Designing a minibinder against an Anaerolineaceae archease

Target, archease from Anaerolineaceae (possibly a single domain of it): MNAKQGFREIDHTADAALRIWGETLPLLFQQAALGLYALAGVRTQAGEVGSQFIHLQGKDAESLLVNFLSELLFILNEDKILCQIDRLEIHENSLTGKLKQEKVLQIQKEIKAVTYHRLKITHNGSYYQTDLVLDV

Starting binder: MSKALIIFPVKNKKGDPLLIAVDIEKDDKGLTVSLAFYYRRKRLIGNFPFKAKDLDEAFELFKKLASLVIEYIRKNGLKVERPVLFLDEEIKNR

In silico complex, binder last:
């Protein structure tokens, strides 16, 4: 029995890659965020230090995911903040929600960018799935 | 944790994105109802927190603040995208 959502790192020769799945698109996006932070080896100070609201648009679900993860990566690198999803809605390639913030103490690996390489969100009748390639 | 949250994605007259949110949060210190304005997704430019003694008072204030936001948007001719509402189970059954 497979978990209804999750992520795992997969082999890739030049970059880092994840396989990500979720029963819903918001769950897939949440797992993608968790996978991003896991690849970067982020360690945080326990406790919420703030919150923020987010609203993003994309041309399709793949673009929305890249925009979302790129925003999280920017906040991570520039503000030293890890974002946990509190509320998330995805509707017609629009993403709206609330994020909880944790202070980052350490980042073990630099992730330079989120890429579109082989990015395709599919649904198999039970869950959404995609591979995600990150430029490290 | 948010017990009720409504987010209004709007654009100002220049076309810059603005988020207006009304939020009921409960923590170990009690219930807070807040009205917040974020410019360009993360620059907080206004925050108005109000304490509430219970969920009934909090939800009444939440509705009042949401109505004021709607009136503010209308009065200022702001272009609003679809507002997004999140309700916890305790509020949903009201």
């Amino acid at each position: 029995m497979n978990a209804k959502q999750g992520f795992r790192e997969i082999d890739h020769t030049a970059d880092a890659a994840l396989r990500i799945w979720g029963e819903t698109l918001p769950l897939l996006f949440q797992q993608a965020a968790l996978g991003l932070y896991a690849l970067a080896g982020v360690r945080t100070q326990a406790g919420e230090v703030g919150s923020q609201f987010i609203h993003l648009q994309g041309k399709d679900a793949e673009s929305l995911l890249v925009n979302f993860l790129s925003e999280l990566l920017f906040i991570l690198n520039e503000d030293k903040i890890l974002c946990q999803i509190d509320r998330l809605e995805i509707h017609e390639n629009s993403l709206t929600g609330k994020l909880k913030q944790e202070k980052v103490l350490q980042i073990q690996k630099e992730i330079k960018a989120v890429t579109y390489h082989r990015l395709k969100i599919t649904h198999n009748g039970s869950y959404y799935q995609t591979d995600l390639v990150l430029d490290v | 944790m948010s017990k009720a949250l409504i987010i209004f994605p709007v654009k100002n007259k220049k076309g810059d994105p603005l988020l207006i949110a009304v939020d009921i949060e409960k923590d170990d210190k009690g219930l807070t109802v807040s009205l917040a304005f974020y410019y360009r997704r993360k620059r907080l430019i206004g925050n108005f927190p109000f304490k509430a003694k219970d969920l009934d008072e909090a939800f009444e204030l939440f509705k009042k603040l949401a109505s004021l936001v709607i009136e503010y948007i209308r009065k200022n001719g702001l272009k609003v995208e679809r507002p997004v509402l999140f309700l916890d189970e305790e509020i949903k059954n009201r």

All structures and outcomes here are computed, not measured: each change in binding reflects how a structure prediction model rates that variant's interface.

The first variant is Y38E/A84's precursor V84A, written Y38E/V84A. On the binder's third strand Y38 rests against target F53, and on its fifth V84 touches target E89 and T96. The pair is predicted to boost binding greatly and becomes the best design so far. E38 still packs on F53, reaches Q52 and hydrogen-bonds to the F53 backbone. A84 keeps only T96, and binder L5 gains target R87. The backbone bond is a plausible source of the gain, though the smaller residue at 84 may also let the binder settle better.

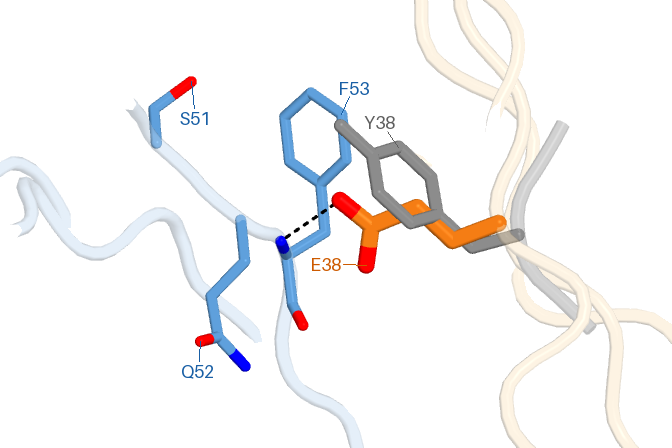
Y38E beside target S51, Q52 and F53, with the old side chain gray, the new one orange and target residues blue. Each close-up shows one of several predicted models, with close polar atoms joined by dashes; a bond that most other predictions lack is treated as absent in the text.

R43S/F86L changes binder R43, which has no steady target contact, and F86, which lies across target R87, L88 and E89. The predicted effect is negative, and the pair is dropped. L86 touches the same residues, binder D88 gains a salt bridge to R87, and binder E25 sits near the like-charged target E48. The contacts give no clear explanation, though leucine may cover this strand less well than a flat ring.

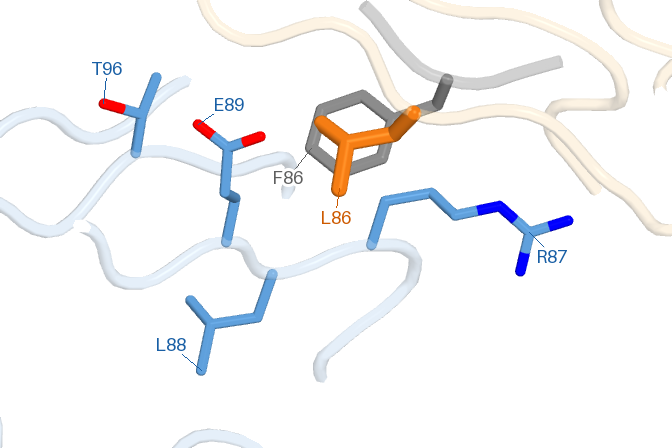
F86L beside target R87, L88, E89 and T96.

In E38Q/Y39A/V80L/R82G, binder E38 holds the bond to the target's F53 backbone, loop residue R82 pairs with target E89 and packs on H91, and Y39 and V80 lack steady contacts. The set is predicted to be tolerated, with no gain, and is not kept. Q38 preserves the backbone bond, while G82 loses the arginine's contacts. This suggests that hydrogen bonding matters more than charge at 38, and that R82 is dispensable.

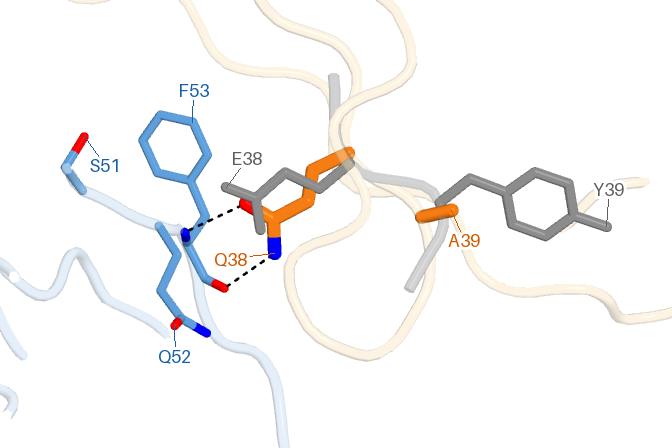
E38Q and Y39A near target S51, Q52 and F53.

L19F/E38M replaces E38 along with L19, a second-strand binder residue packed on target F53, I54 and H55. By the model, this variant is far less likely to bind. F19 keeps the leucine's partners and M38 lies along target S51, Q52 and F53, but the backbone bond is gone, as is the bond from binder S2 to target K98. Methionine cannot stand in for a carboxylate as an acceptor, and the ring at 19 may fit poorly too.

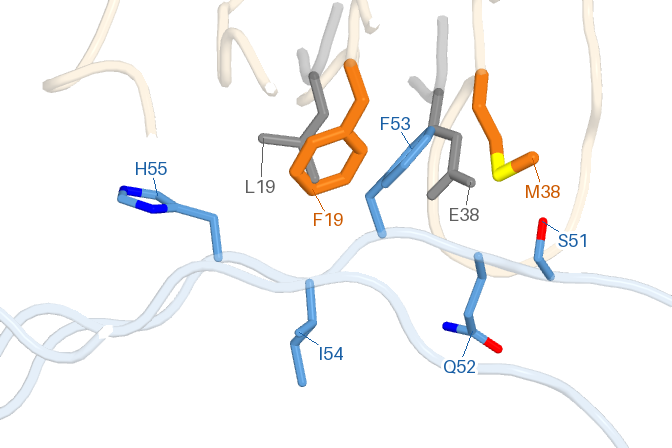
L19F and E38M along target S51, Q52, F53, I54 and H55.

Of the binder residues changed in S2T/K26R/I45V/L55V, only S2 steadily meets the target, bonding to K98 and, through the backbone, to R87. The combination is predicted to be advantageous and joins Y38E/V84A in the best design so far. T2 retains those bonds and adds one to target D86, while the other new residues stay off the interface. Threonine keeps the hydroxyl and suits a strand, making it the likeliest contributor, though it is not tested alone.

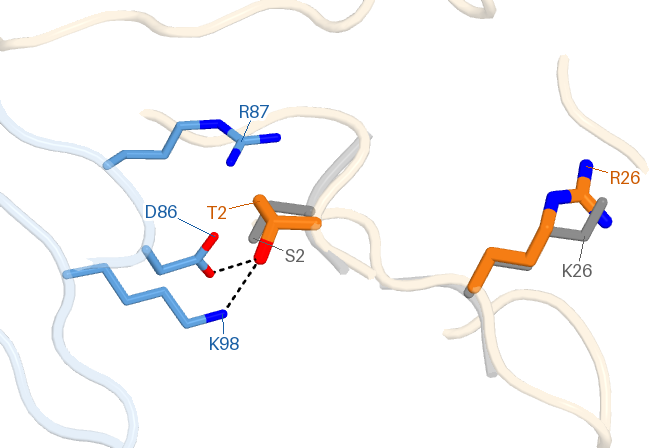
S2T and K26R, shown with target D86, R87 and K98.

G46A/E81D alters binder G46, which has no steady contact, and loop residue E81, which packs on target H55 and hydrogen-bonds to H55 and Q57. Predicted binding is essentially unchanged, so neither is adopted. D81 holds H55 but misses Q57, and binder R41 gains packing on target F74. The shorter acid appears adequate.

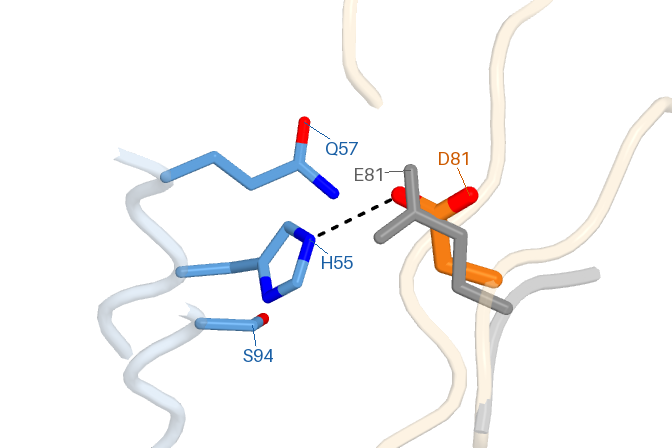
E81D beside target H55, Q57 and S94.

T2K/E38L/E81L/R82S replaces the binder's polar links to target D86 and K98 (T2), the F53 backbone (E38), and H55 and Q57 (E81), plus R82's packing on H91. It is predicted to diminish binding sharply. The model cannot place this binder reliably, so new contacts are unknown. Leucine side chains cannot hydrogen-bond, and a lysine at 2 would face target R87 and K98; either could contribute.

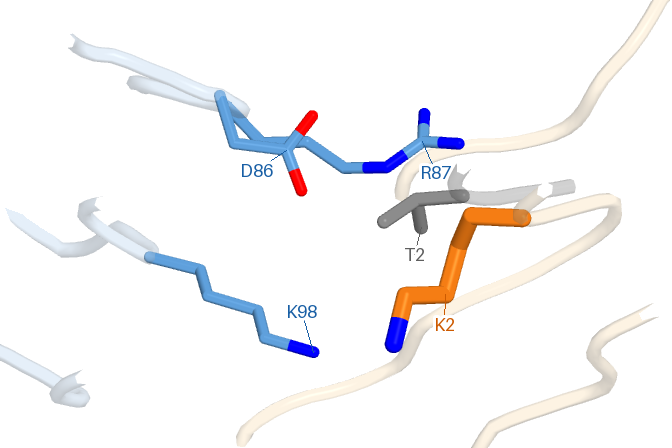
T2K near target D86, R87 and K98.

D28E/E81D again shortens the binder's acid at target H55 and Q57, now alongside a change to D28, a loop residue without steady contacts. The predicted effect is neutral, and the best design so far stands. This time D81 bonds to both H55 and Q57, further suggesting that either acid serves.

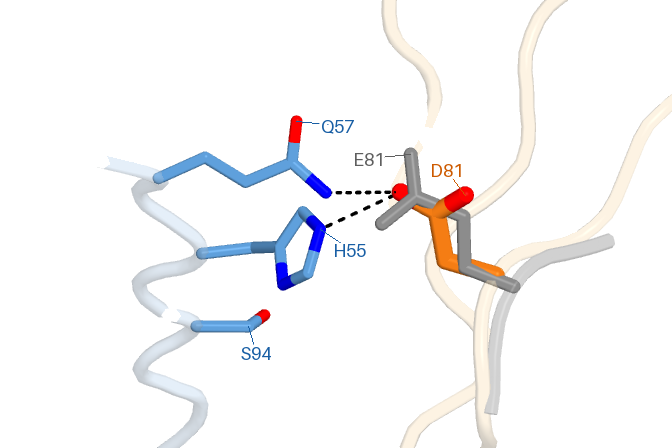
E81D with target H55, Q57 and S94.

L19A/D23E/E38A/D88R trims binder L19 and E38, both packed on target F53, lengthens D23, which pairs with target K98, and reverses the charge of D88, which grazes target R87. The model finds this strongly damaging. E23 keeps its salt bridge, but A19 loses I54 and H55, A38 only brushes F53, and R88 brings a positive charge near R87. Binder T2 also loses its bonds to target D86 and K98. Lost packing, lost bonds and repulsion probably add up.

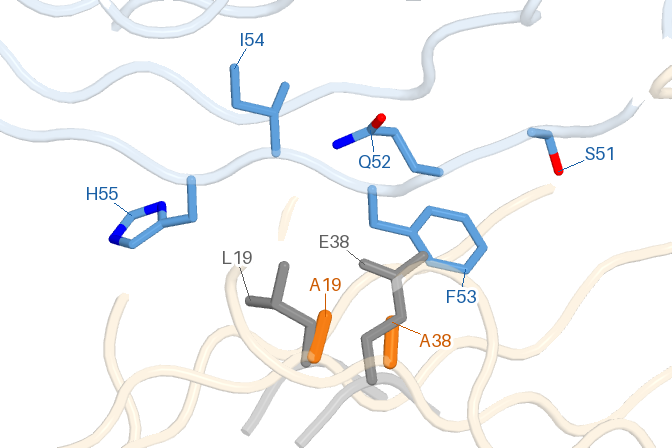
L19A and E38A along target S51, Q52, F53, I54 and H55.

L19Y/E25V puts a ring where binder L19 meets target F53, I54 and H55, and removes E25, by now salt-bridged to target K98. The predicted effect is strongly negative. Y19 keeps the packing and bonds to the H55 backbone, and binder K42 gains bonds to target S51 and Q101. However, V25 makes no steady contact, binder T2 loses K98 and binder A36 leaves F53. The new bonds apparently do not make up for a weaker hold on K98 or a poorer fit around F53.

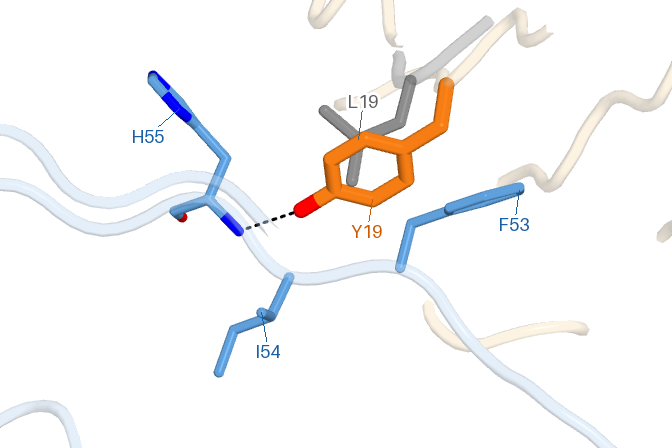
L19Y beside target F53, I54 and H55.

T2H/R41I/K42A/D88Q changes binder T2, bonded to target D86, R87 and K98, and D88, which skims R87. It also removes the loop contacts of R41 with target E71 and K42 with target Q52. Binding becomes much less likely, by the model. H2, I41 and A42 all lack steady contacts, and Q88 still only skims R87. Releasing the first strand's tip and this loop together is the probable cost.

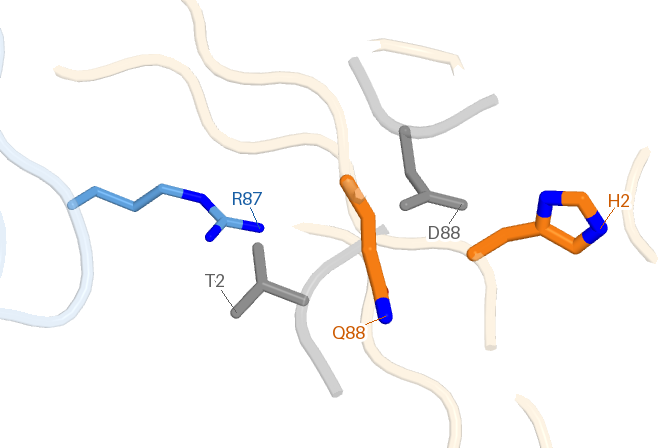
T2H and D88Q near target R87, with the old binder laid onto the new pose.

I7N/P9Q makes the binder's first strand more polar where I7 packs on target F53, T96 and G97 and P9 packs on H55. The pair is predicted to be severely damaging. No dependable pose emerges, but amides would be poor substitutes for hydrocarbon here, since burying them without hydrogen-bond partners is costly.

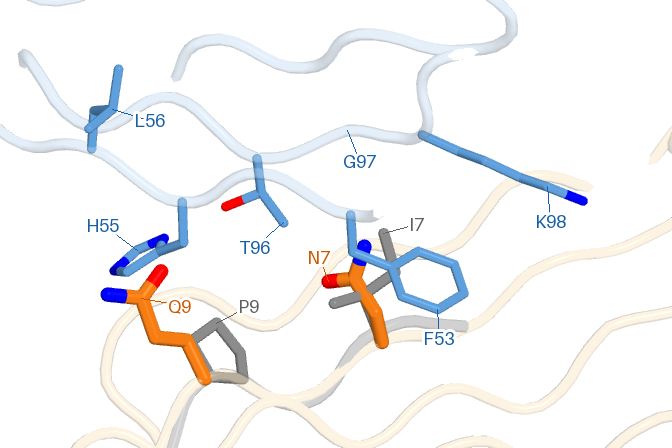
I7N and P9Q laid onto the earlier design's pose, with target F53, H55, L56, T96, G97 and K98.

D23E/A36Y/E38Y/A84E enlarges binder A36 and E38, both against target F53, together with A84 on target T96 and D23 at target K98. It is predicted to diminish binding greatly, and the binder's placement is uncertain. The tyrosines may crowd F53, and E84 would put an acid near target E89. D23E is a weaker suspect, having kept its salt bridge earlier.

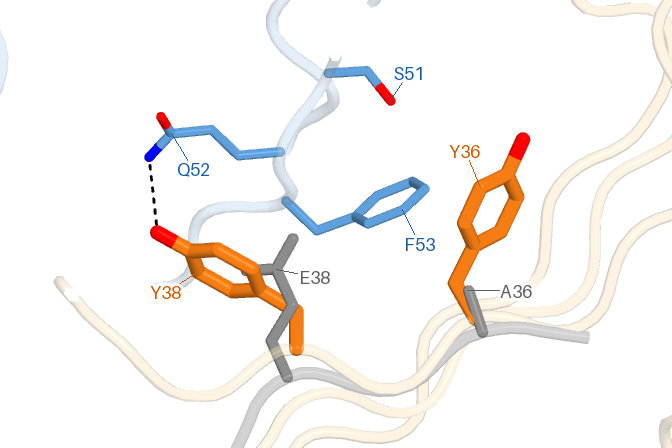
E38Y and A36Y near target S51, Q52 and F53.

I7S/A21K/D23E/R82S alters binder I7 and A21, both packed on target F53, as well as D23 at target K98 and R82 on target H91. The model rates binding as far less likely and settles on no pose. Serine would strip packing from F53, and lysine would force a long, charged chain against it.

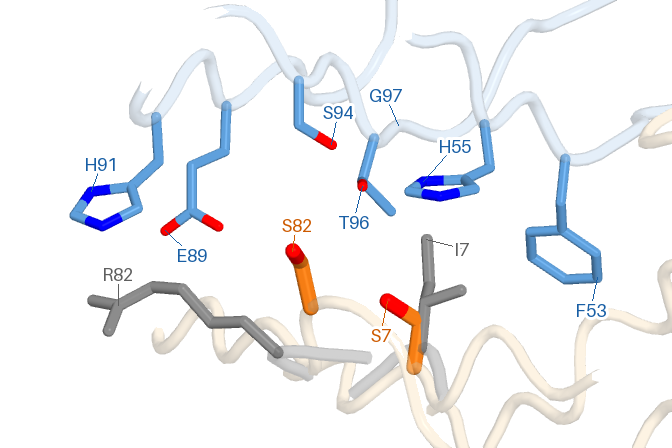
I7S and R82S laid onto the earlier design's pose, with target F53, H55, E89, H91, S94, T96 and G97.

I7A/A21L/D23S/K42I shifts bulk between the same F53-facing binder positions, and removes D23's salt bridge to target K98 and K42's bond to target Q52. The predicted effect is heavily negative, again without a trustworthy pose. Leucine at 21 may not fill the space left at 7, though the lost polar contacts could matter as much.

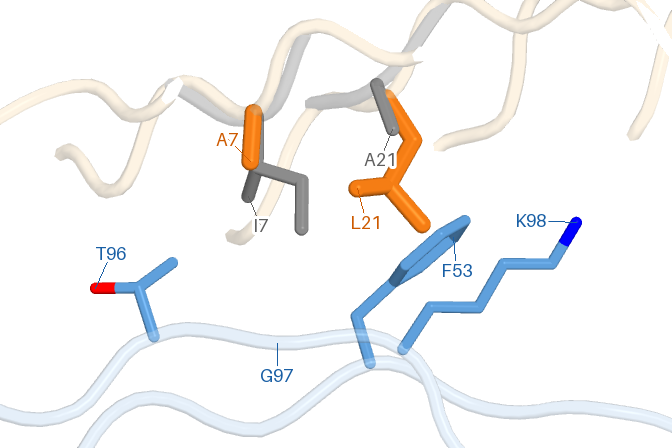
I7A and A21L laid onto the earlier design's pose, with target F53, T96, G97 and K98.

L19Y/E38Q/A84F/F86L changes binder L19 and E38 at target F53, A84 on target T96, and F86 across target R87, L88 and E89. This is predicted to be highly damaging. The binder shifts: F84 reaches H55 as well as T96, Y19 only grazes H55 and L86 loses L88, although Q38 keeps its backbone bond. Binder T2 gains contacts, but L5 leaves target R87 and K98, and I7 leaves T96. The rings at 19 and 84 may wedge the surfaces apart.

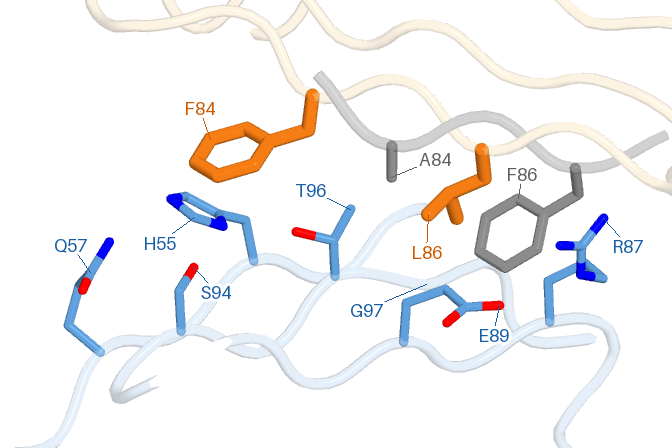
F86L and A84F with target H55, Q57, R87, E89, S94, T96 and G97.

The best design overall carries S2T/K26R/Y38E/I45V/L55V/V84A. Its modelled interface is confident, and it is predicted to bind far better than the starting binder.

Final binder: MTKALIIFPVKNKKGDPLLIAVDIERDDKGLTVSLAFEYRRKRLVGNFPFKAKDVDEAFELFKKLASLVIEYIRKNGLKVERPALFLDEEIKNR

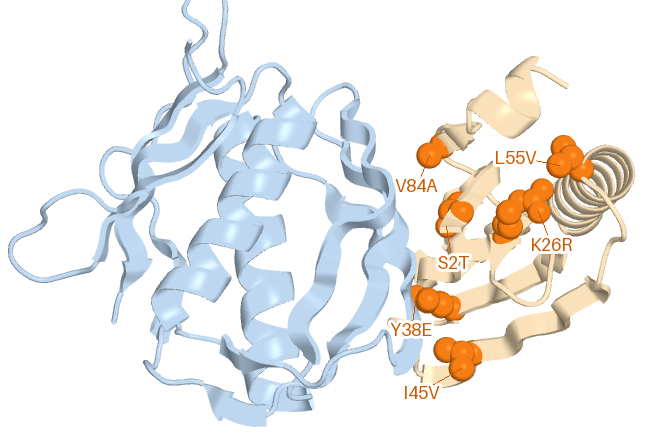
The whole final complex, target pale blue and binder pale orange, with side chains that differ from the start as orange spheres.

The predictions favor a closely fitted nonpolar surface over target F53, H55 and T96, made of binder I7, P9 and L19 with small alanines at 21, 36 and 84. Next to it, L5 and the ring of F86 cover the target's R87 region. Around this core they favor glutamate or glutamine at 38 for the F53 backbone, threonine at 2 for target D86 and K98, acids at 23 and 25 for K98, and either acid at 81 for H55 and Q57. Binder R41 and K42 seem worth keeping for target E71 and Q52, whereas R82 appears optional.

The predictions disfavor rings or alanine at 19, smaller or polar residues at 7, bulk at 21, 36 or 84, nonpolar residues at 38, and added positive charge near target R87 and K98. These mutations all came in combinations, so the overall pattern is firmer than the case against any single one.